Scientist: The target is adenosylcobinamide kinase from Bacillota: MVLVIGGTGSGKLDYVKSLGYSQEEIADGLIDGRSVVYHLQNIVFDDPDRAPELLDVLLEKEVVVCDEVGSGIIPLSARERQAREATGRLCIQLAKHASRVVRLVCGIPTVIKG

The starting antibody Fv is: VH: QVQLVQSGAEVKKPGSSVKVSCKASGGTLSSVPTSWVRQAPGQGLEWMGWITIKRGKTNYAQKFQGRVIITADESSNTAYMELNSLKSEDTAVYYCAKKGTEDEVYYSLDYEGLYAIWGQGTMVTVSS VL: DIVLTQTPLSLPVSLGDQASISCRSSQSLDKGGVIDFLHWYLQKPGQSPKLLIYKASNRASGVPDRFSGSGSGTDFTLKISRVEAEDLGVYFCSQLDVSNILTFGAGTKLELK

Structure prediction before any mutation:
Amino acid sequence: MVLVIGGTGSGKLDYVKSLGYSQEEIADGLIDGRSVVYHLQNIVFDDPDRAPELLDVLLEKEVVVCDEVGSGIIPLSARERQAREATGRLCIQLAKHASRVVRLVCGIPTVIKG
Amino acid sequence: QVQLVQSGAEVKKPGSSVKVSCKASGGTLSSVPTSWVRQAPGQGLEWMGWITIKRGKTNYAQKFQGRVIITADESSNTAYMELNSLKSEDTAVYYCAKKGTEDEVYYSLDYEGLYAIWGQGTMVTVSS
Amino acid sequence: DIVLTQTPLSLPVSLGDQASISCRSSQSLDKGGVIDFLHWYLQKPGQSPKLLIYKASNRASGVPDRFSGSGSGTDFTLKISRVEAEDLGVYFCSQLDVSNILTFGAGTKLELK
């Protein structure tokens, strides 16, 4: 499994397509039989308490794409803080088991693991 | 319209093998899974396995692991299912089915990962 | 490893009757962010299966509104408000998992009395 992270609008989707994945291979905001999971942070936001349960199914995917949870302005609702923390913890576990981790900054991919 | 056209009926002896073809027309097999499903006379539907041509990946039902080989030829837009060591209990109609893409399932929401496109079926009879 | 149990296995009807077919899953299909929905297929005599209802309650393209699906979790129902001759055949419930594996119920044969 390859983990692709970066800020919103950092070029993550274009990078995944450059690897040869077509639109019908990409599941956006859900997890089904498609090989690429996109917008993982949105899936976690919908049910932060169940985020750890997603690990095993996500590890079987070819590519998992998530917005990078970073430092920034903190005036978030309690729900938003919970979701942000759950996303961060899940991405730590994903990165630990991923064969490769790629970070996008301004459309420039950097391999940070693998 | 997308159609899946399968090879004709076959009569086989126990212990032999069969290879059924499934050709797509008006659409593509490339990036979406194509599954094989069989139906014994008077029985239900039984999933055998799938292939994705673009990724070269297969997944087989445990019951058929070691006996079934699913392959495909992208240039001819054709998938194949080979079942080895045939027994009388393998007598069935064999179907191929594929997931629809947006272009193939026009105005339909069932393109979202559903097996909406099925071949006509191939009768395989295993008898001595 | 999901088992789908359909009842009844045979449903004799007269034309114009209301019909109801049940499908029960061995595990809940409500799995949060993981999509694992129940679908219904109709197989008419001598034909391949045709998608009828997807995601429990949505009619596939061209399916008349006399067909309705309902249910969630483990218990699902297909209803036909007024059976027509073209509705006769075998109805299968089906589940498609995250590994693209199809699971089917045993089927319900809708037939004339």
């Amino acid at each position: 499994m390859v983990l692709v992270i970066g800020g919103t609008g950092s070029g993550k989707l274009d990078y995944v397509k450059s690897l040869g994945y077509s639109q019908e291979e990409i599941a956006d905001g859900l997890i089904d039989g498609r090989s690429v999971v996109y917008h993982l942070q949105n899936i976690v936001f919908d049910d932060p308490d169940r985020a750890p349960e997603l690990l095993d199914v996500l590890l079987e995917k070819e590519v998992v794409v998530c917005d990078e949870v970073g430092s920034g302005i903190i005036p978030l609702s309690a729900r938003e803080r919970q979701a942000r923390e759950a996303t961060g913890r899940l991405c730590i576990q994903l990165a630990k088991h991923a064969s490769r981790v790629v970070r996008l900054v301004c459309g420039i991919p950097t391999v940070i693991k693998g | 319209q997308v159609q899946l056209v399968q090879s004709g009926a076959e009569v086989k002896k126990p212990g032999s093998s069969v290879k059924v073809s499934c050709k797509a027309s008006g659409g593509t097999l490339s990036s979406v899974p194509t599954s094989w499903v069989r139906q014994a006379p008077g029985q239900g539907l039984e999933w055998m396995g799938w292939i994705t041509i673009k990724r070269g990946k297969t997944n087989y039902a445990q019951k058929f692991q070691g006996r079934v080989i699913i392959t495909a030829d992208e240039s001819s837009n054709t998938a194949y299912m080979e079942l080895n060591s045939l027994k009388s209990e393998d007598t069935a109609v064999y179907y191929c089915a594929k997931k629809g893409t947006e272009d193939e399932v026009y105005y339909s929401l069932d393109y979202e990962g559903l097996y909406a496109i099925w071949g006509q079926g191939t009768m395989v009879t295993v008898s001595s | 490893d999901i088992v789908l149990t359909q009842t009844p296995l045979s449903l004799p009807v007269s034309l114009g009757d209301q019909a109801s077919i049940s499908c029960r899953s061995s595990q809940s299909l409500d799995k949060g962010g993981v999509i694992d929905f129940l679908h219904w297929y109709l197989q008419k005599p001598g034909q391949s299966p045709k998608l009828l209802i997807y995601k429990a309650s949505n009619r596939a393209s061209g399916v008349p509104d006399r067909f309705s699906g309902s249910g969630s979790g483990t218990d699902f129902t297909l209803k036909i408000s007024r059976v027509e001759a073209e509705d006769l055949g075998v109805y299968f419930c089906s589940q498609l998992d995250v590994s693209n594996i199809l699971t089917f119920g045993a089927g319900t044969k809708l037939e004339l009395k």

Colleague: All structures and binding effects here are computed, and none has been tested experimentally.

Scientist: Numbering each chain sequentially, heavy-chain R55 touches target Y21, hydrogen-bonds to G20's backbone and salt-bridges E25. Could R55K boost binding?

Colleague: No, predicted binding stays level. Lysine trades the G20 and Y21 contacts for bonds to target E62 and S35, keeping E25. Either positive side chain seems suitable, and R55 stays.

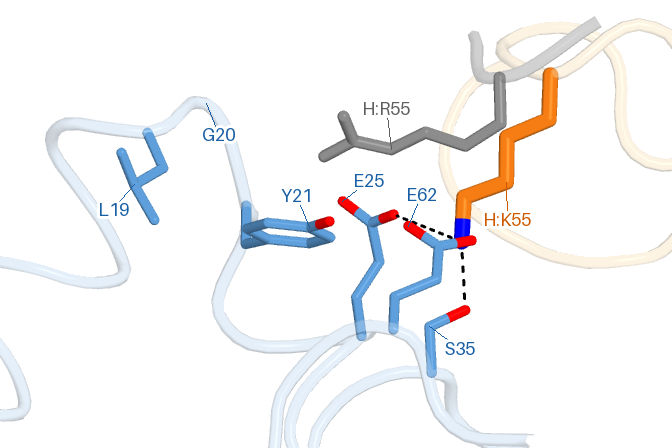
Heavy-chain R55K near target G20, Y21, E25, S35 and E62, with the old side chain gray, the new orange and the target blue. Only one of the repeated predictions is pictured each time, with dashes for its possible hydrogen bonds; the text counts only contacts that most of the models share.

Scientist: Light-chain G32 grazes target R50, while light-chain I35 touches L30 and bonds backbone to backbone with I31. How do G32D and I35L together change affinity?

Colleague: They are predicted to lower it sharply. No reliable binding pose emerges, so neither can be blamed individually, and both are dropped.

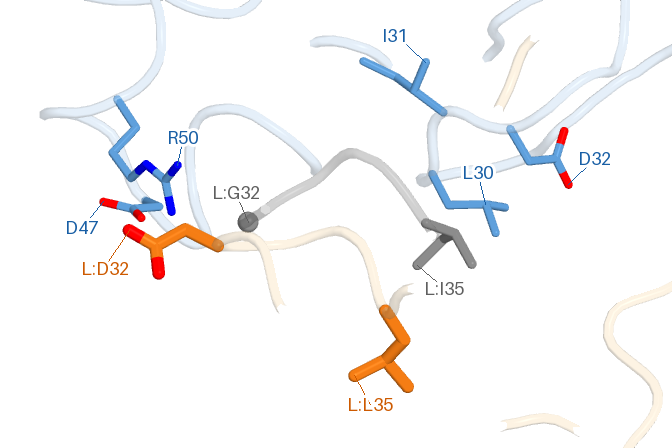
Light-chain G32D and I35L overlaid on the earlier pose, near target L30, I31 and R50.

Scientist: Heavy-chain K57 salt-bridges target E62. Is K57S a poorer binder than the working design?

Colleague: Yes, it is predicted to be poorer, with an uncertain pose. Short, neutral serine presumably cannot replace the charge pairing, so K57 stays.

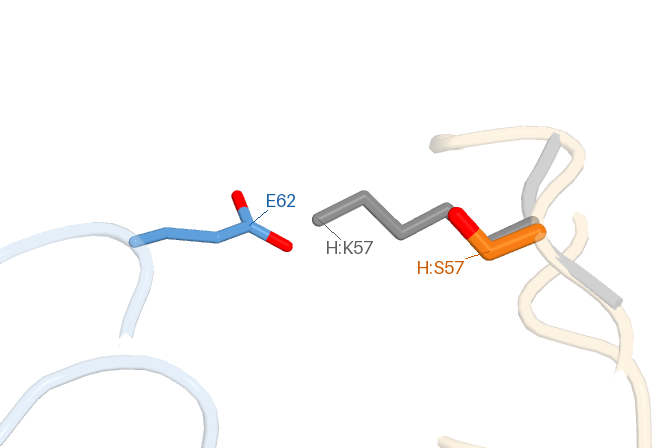
Heavy-chain K57S beside target E62.

Scientist: Heavy-chain G113 has no steady target contact. Does binding get worse or better with G113D?

Colleague: Better, by prediction. Aspartate rests against target D32 and R34 and hydrogen-bonds to G33's backbone. Heavy-chain Y107 and Y111 also gain contacts with target Q23 and E24. These additions apparently outweigh D32's nearby negative charge, and this becomes the working design.

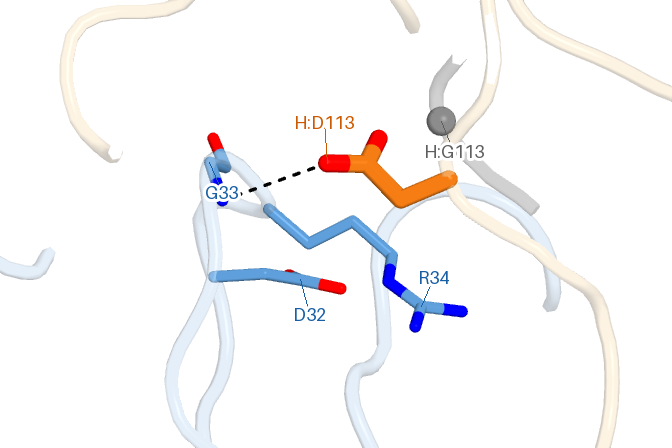
Heavy-chain G113D beside target D32, G33 and R34.

Scientist: Heavy-chain Y107 now touches target Q23, and light-chain K31 grazes R50. With Y107I and K31S, would binding get stronger?

Colleague: No, it is expected to stay about the same. Isoleucine loses Q23, serine still grazes R50, and heavy-chain D113 gains contact with target G33. Neither original side chain looks essential, but the pair is not adopted.

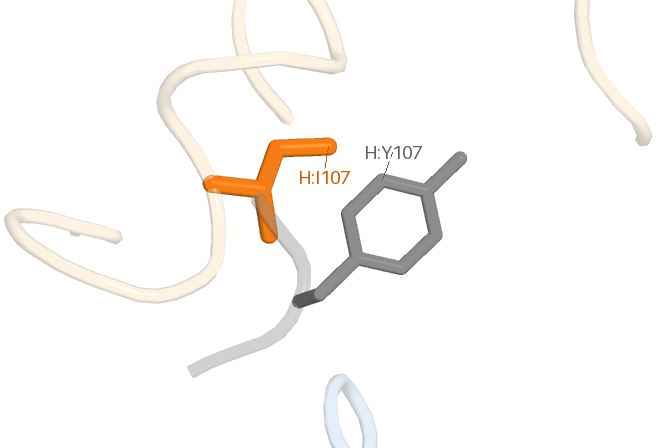
Heavy-chain Y107I, with the old binder overlaid on the new pose and no target residue close enough to draw.

Scientist: Heavy-chain Y111 lies against target E24. Could Y111F boost binding?

Colleague: No, modelled binding stays level. Phenylalanine keeps that contact, suggesting the hydroxyl is dispensable. Heavy-chain S31 and K54 lose their bonds to target E24 and E25, and Y107 leaves Q23, at no evident cost. Y111 stays.

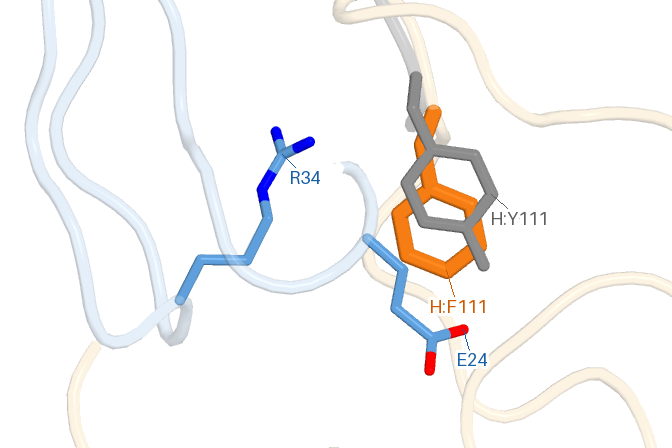
Heavy-chain Y111F near target E24 and R34.

Scientist: Light-chain I35 touches target L30 and shares a backbone bond with I31. How does I35V change affinity?

Colleague: It is expected to leave it unchanged. The smaller valine keeps the backbone bond but loses L30, and heavy-chain Y111 leaves target E24. Those two contacts seem minor. I35 is retained.

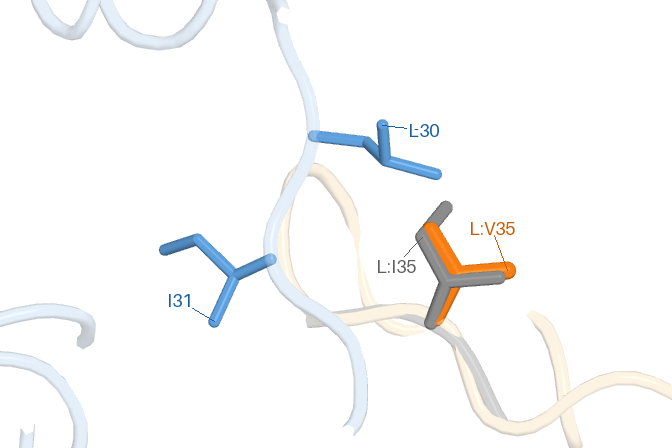
Light-chain I35V beside target L30 and I31.

Scientist: Heavy-chain L109 has no steady contact, and light-chain V34 touches target I31. Does combining L109D and V34Y give a poorer binder?

Colleague: No, a better one is predicted, and both carry forward. Tyrosine spans target I31 and V57, while aspartate makes no steady contact. Light-chain D30 gains a salt bridge to target R50, and heavy-chain T101 touches E24. Light-chain I35 loses its contacts, as does heavy-chain Y107. A larger ring plausibly covers the hydrophobic patch better, but neither mutation is tried alone.

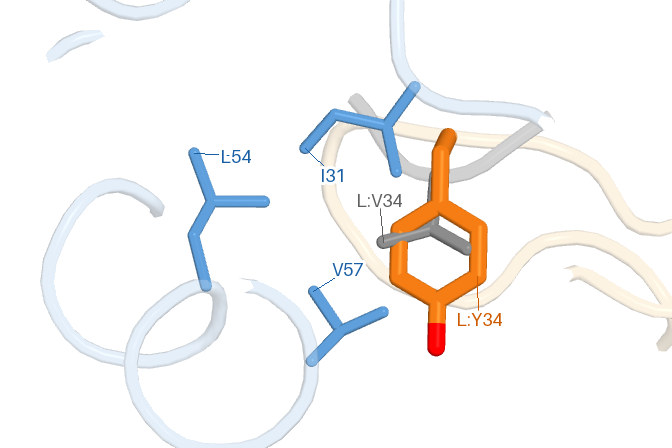
Light-chain V34Y near target I31, L54 and V57.

Scientist: Heavy-chain E102 only brushes target Q23. Is binding worse or better with E102K?

Colleague: Neither, according to the predictions. Lysine finds no steady partner, so this position seems too peripheral for charge reversal to matter. E102 stays.

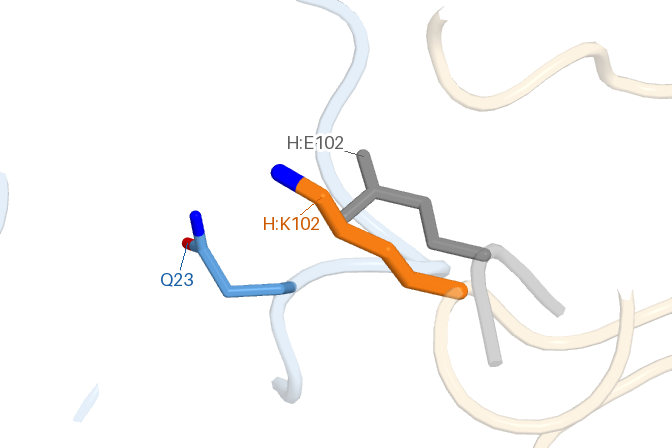
Heavy-chain E102K near target Q23.

Scientist: Heavy-chain K57 pairs with target E62, and light-chain N100 sits against target G33, hydrogen-bonding to its backbone. Would K57A with N100Q strengthen binding?

Colleague: No, it is predicted to weaken greatly, with no dependable pose. Alanine cannot form the salt bridge, and longer glutamine may misplace the amide. Their separate effects are unknown, and both are discarded.

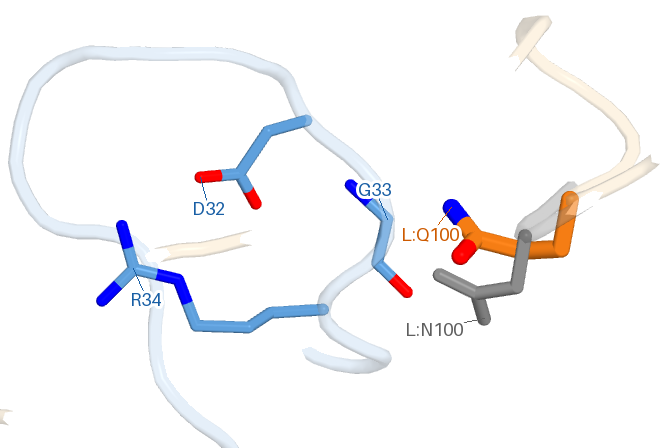
Light-chain N100Q overlaid on the earlier pose, near target D32, G33 and R34.

Scientist: Heavy-chain D113 touches target D32 and R34 and bonds to G33's backbone. Could D113E boost binding?

Colleague: No, it is predicted to reduce binding greatly. Glutamate gains a salt bridge to R34 but loses the G33 bond and the packing against D32, whose like charge remains close. Heavy-chain T101 also leaves target E24. The shorter side chain's fit appears to matter more than an extra charge pair, so D113 stays.

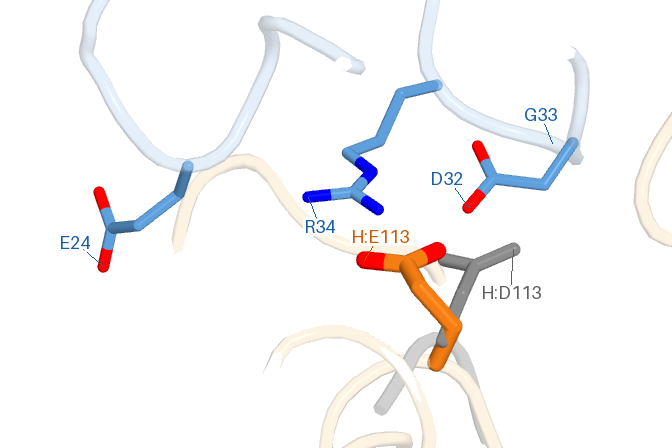
Heavy-chain D113E near target E24, D32, G33 and R34.

Scientist: Light-chain N100 touches and hydrogen-bonds to target G33. How does N100L alone change affinity?

Colleague: Computed affinity falls sharply, and no convincing pose is found. Leucine is similar in size, but its side chain cannot hydrogen-bond, which suggests this spot needs a well-placed polar group. N100 stays.

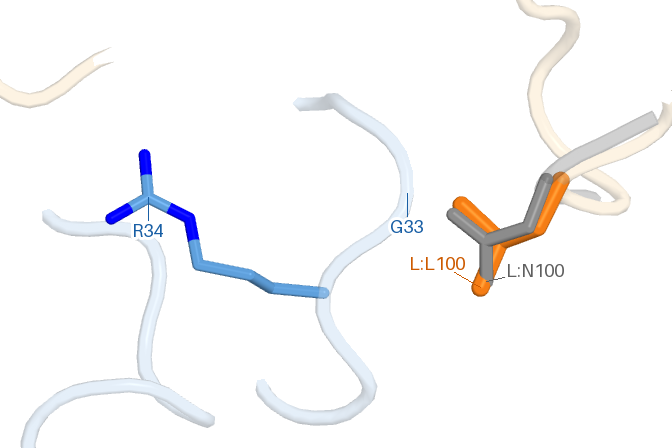
Light-chain N100L overlaid on the earlier pose, beside target G33 and R34.

Scientist: Light-chain K31 skims target R50 and E53, while light-chain Y34 covers I31 and V57. Do K31L and Y34E make a poorer binder?

Colleague: Yes, a much poorer one by prediction, without a reliable pose, so neither is kept. I suspect the charge on a hydrophobic patch, since position 31 tolerates serine in an earlier pair, but leucine could also contribute.

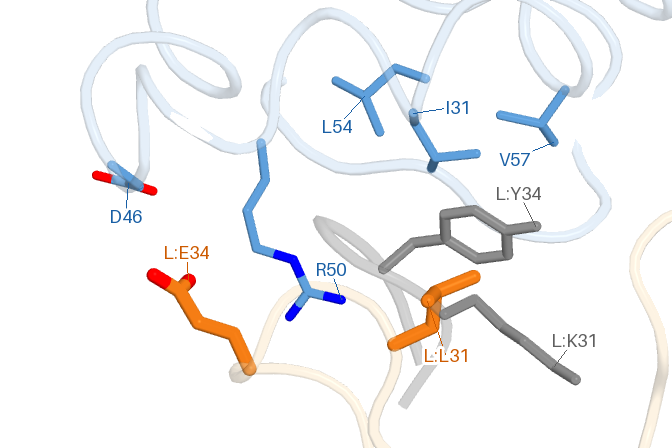
Light-chain K31L and Y34E overlaid on the earlier pose, near target I31, R50, L54 and V57.

Scientist: Light-chain G33 lightly touches target I43, R50 and L54. Does G33S make binding worse or better?

Colleague: Neither is expected. Serine settles against L54, light-chain V98 makes a backbone hydrogen bond with target K61, and heavy-chain R55 replaces K57 as target E62's partner. Light-chain D30 loses its bridge to R50. Gains and losses may cancel, and glycine stays.

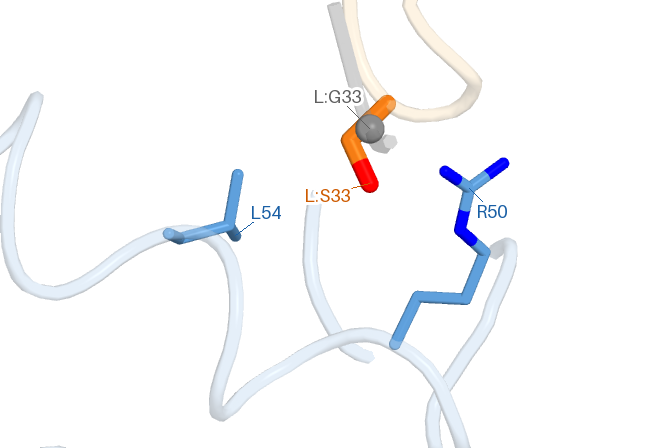
Light-chain G33S near target R50 and L54.

Scientist: Heavy-chain T52 has no steady target contact. With T52I, would binding get stronger?

Colleague: Yes, it is predicted to strengthen, and the mutation is kept. Isoleucine makes no steady contact either, but heavy-chain R55 gains a salt bridge to target E62. The effect may come through loop positioning, though the contacts do not establish that.

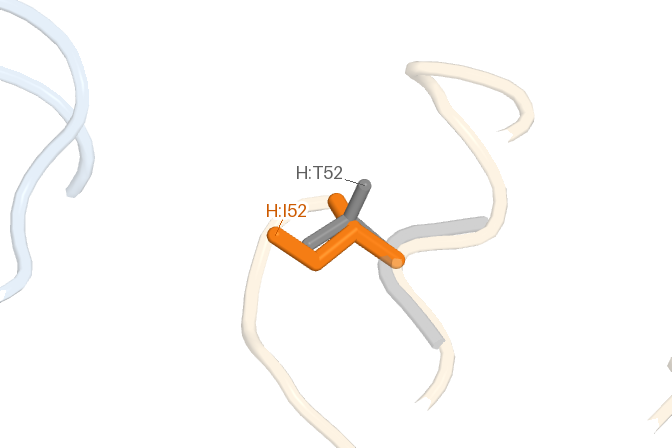
Heavy-chain T52I, with no target residue close enough to draw.

Scientist: Which design is best overall?

Colleague: The one carrying heavy-chain T52I, L109D and G113D with light-chain V34Y. Its modelled interface is confident, and its predicted binding is far better than the starting design's: VH: QVQLVQSGAEVKKPGSSVKVSCKASGGTLSSVPTSWVRQAPGQGLEWMGWIIIKRGKTNYAQKFQGRVIITADESSNTAYMELNSLKSEDTAVYYCAKKGTEDEVYYSDDYEDLYAIWGQGTMVTVSS VL: DIVLTQTPLSLPVSLGDQASISCRSSQSLDKGGYIDFLHWYLQKPGQSPKLLIYKASNRASGVPDRFSGSGSGTDFTLKISRVEAEDLGVYFCSQLDVSNILTFGAGTKLELK

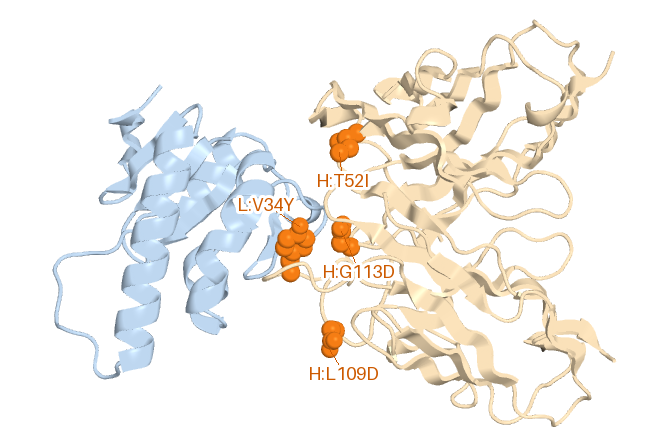
The final complex, with the target pale blue, the binder pale orange and side chains that differ from the start as orange spheres.

Scientist: What does this target want from a binder?

Colleague: The predictions favor positive side chains at heavy-chain 54, 55 and 57, facing target E25 and E62, with heavy-chain S31, V32 and T101 around E24. At target G33's backbone, they favor short hydrogen-bonding side chains, namely heavy-chain D113 and light-chain N100. The hydrophobic patch at target I31 and V57 appears to suit light-chain Y34, with V98 alongside and D30 pairing with target R50. Isoleucine at heavy-chain 52 seems to help indirectly.

They disfavor serine at heavy-chain 57, glutamate at heavy-chain 113 and leucine at light-chain 100. With less certainty, because these come only in pairs, they also argue against light-chain G32D with I35L, light-chain K31L with Y34E, and heavy-chain K57A with light-chain N100Q.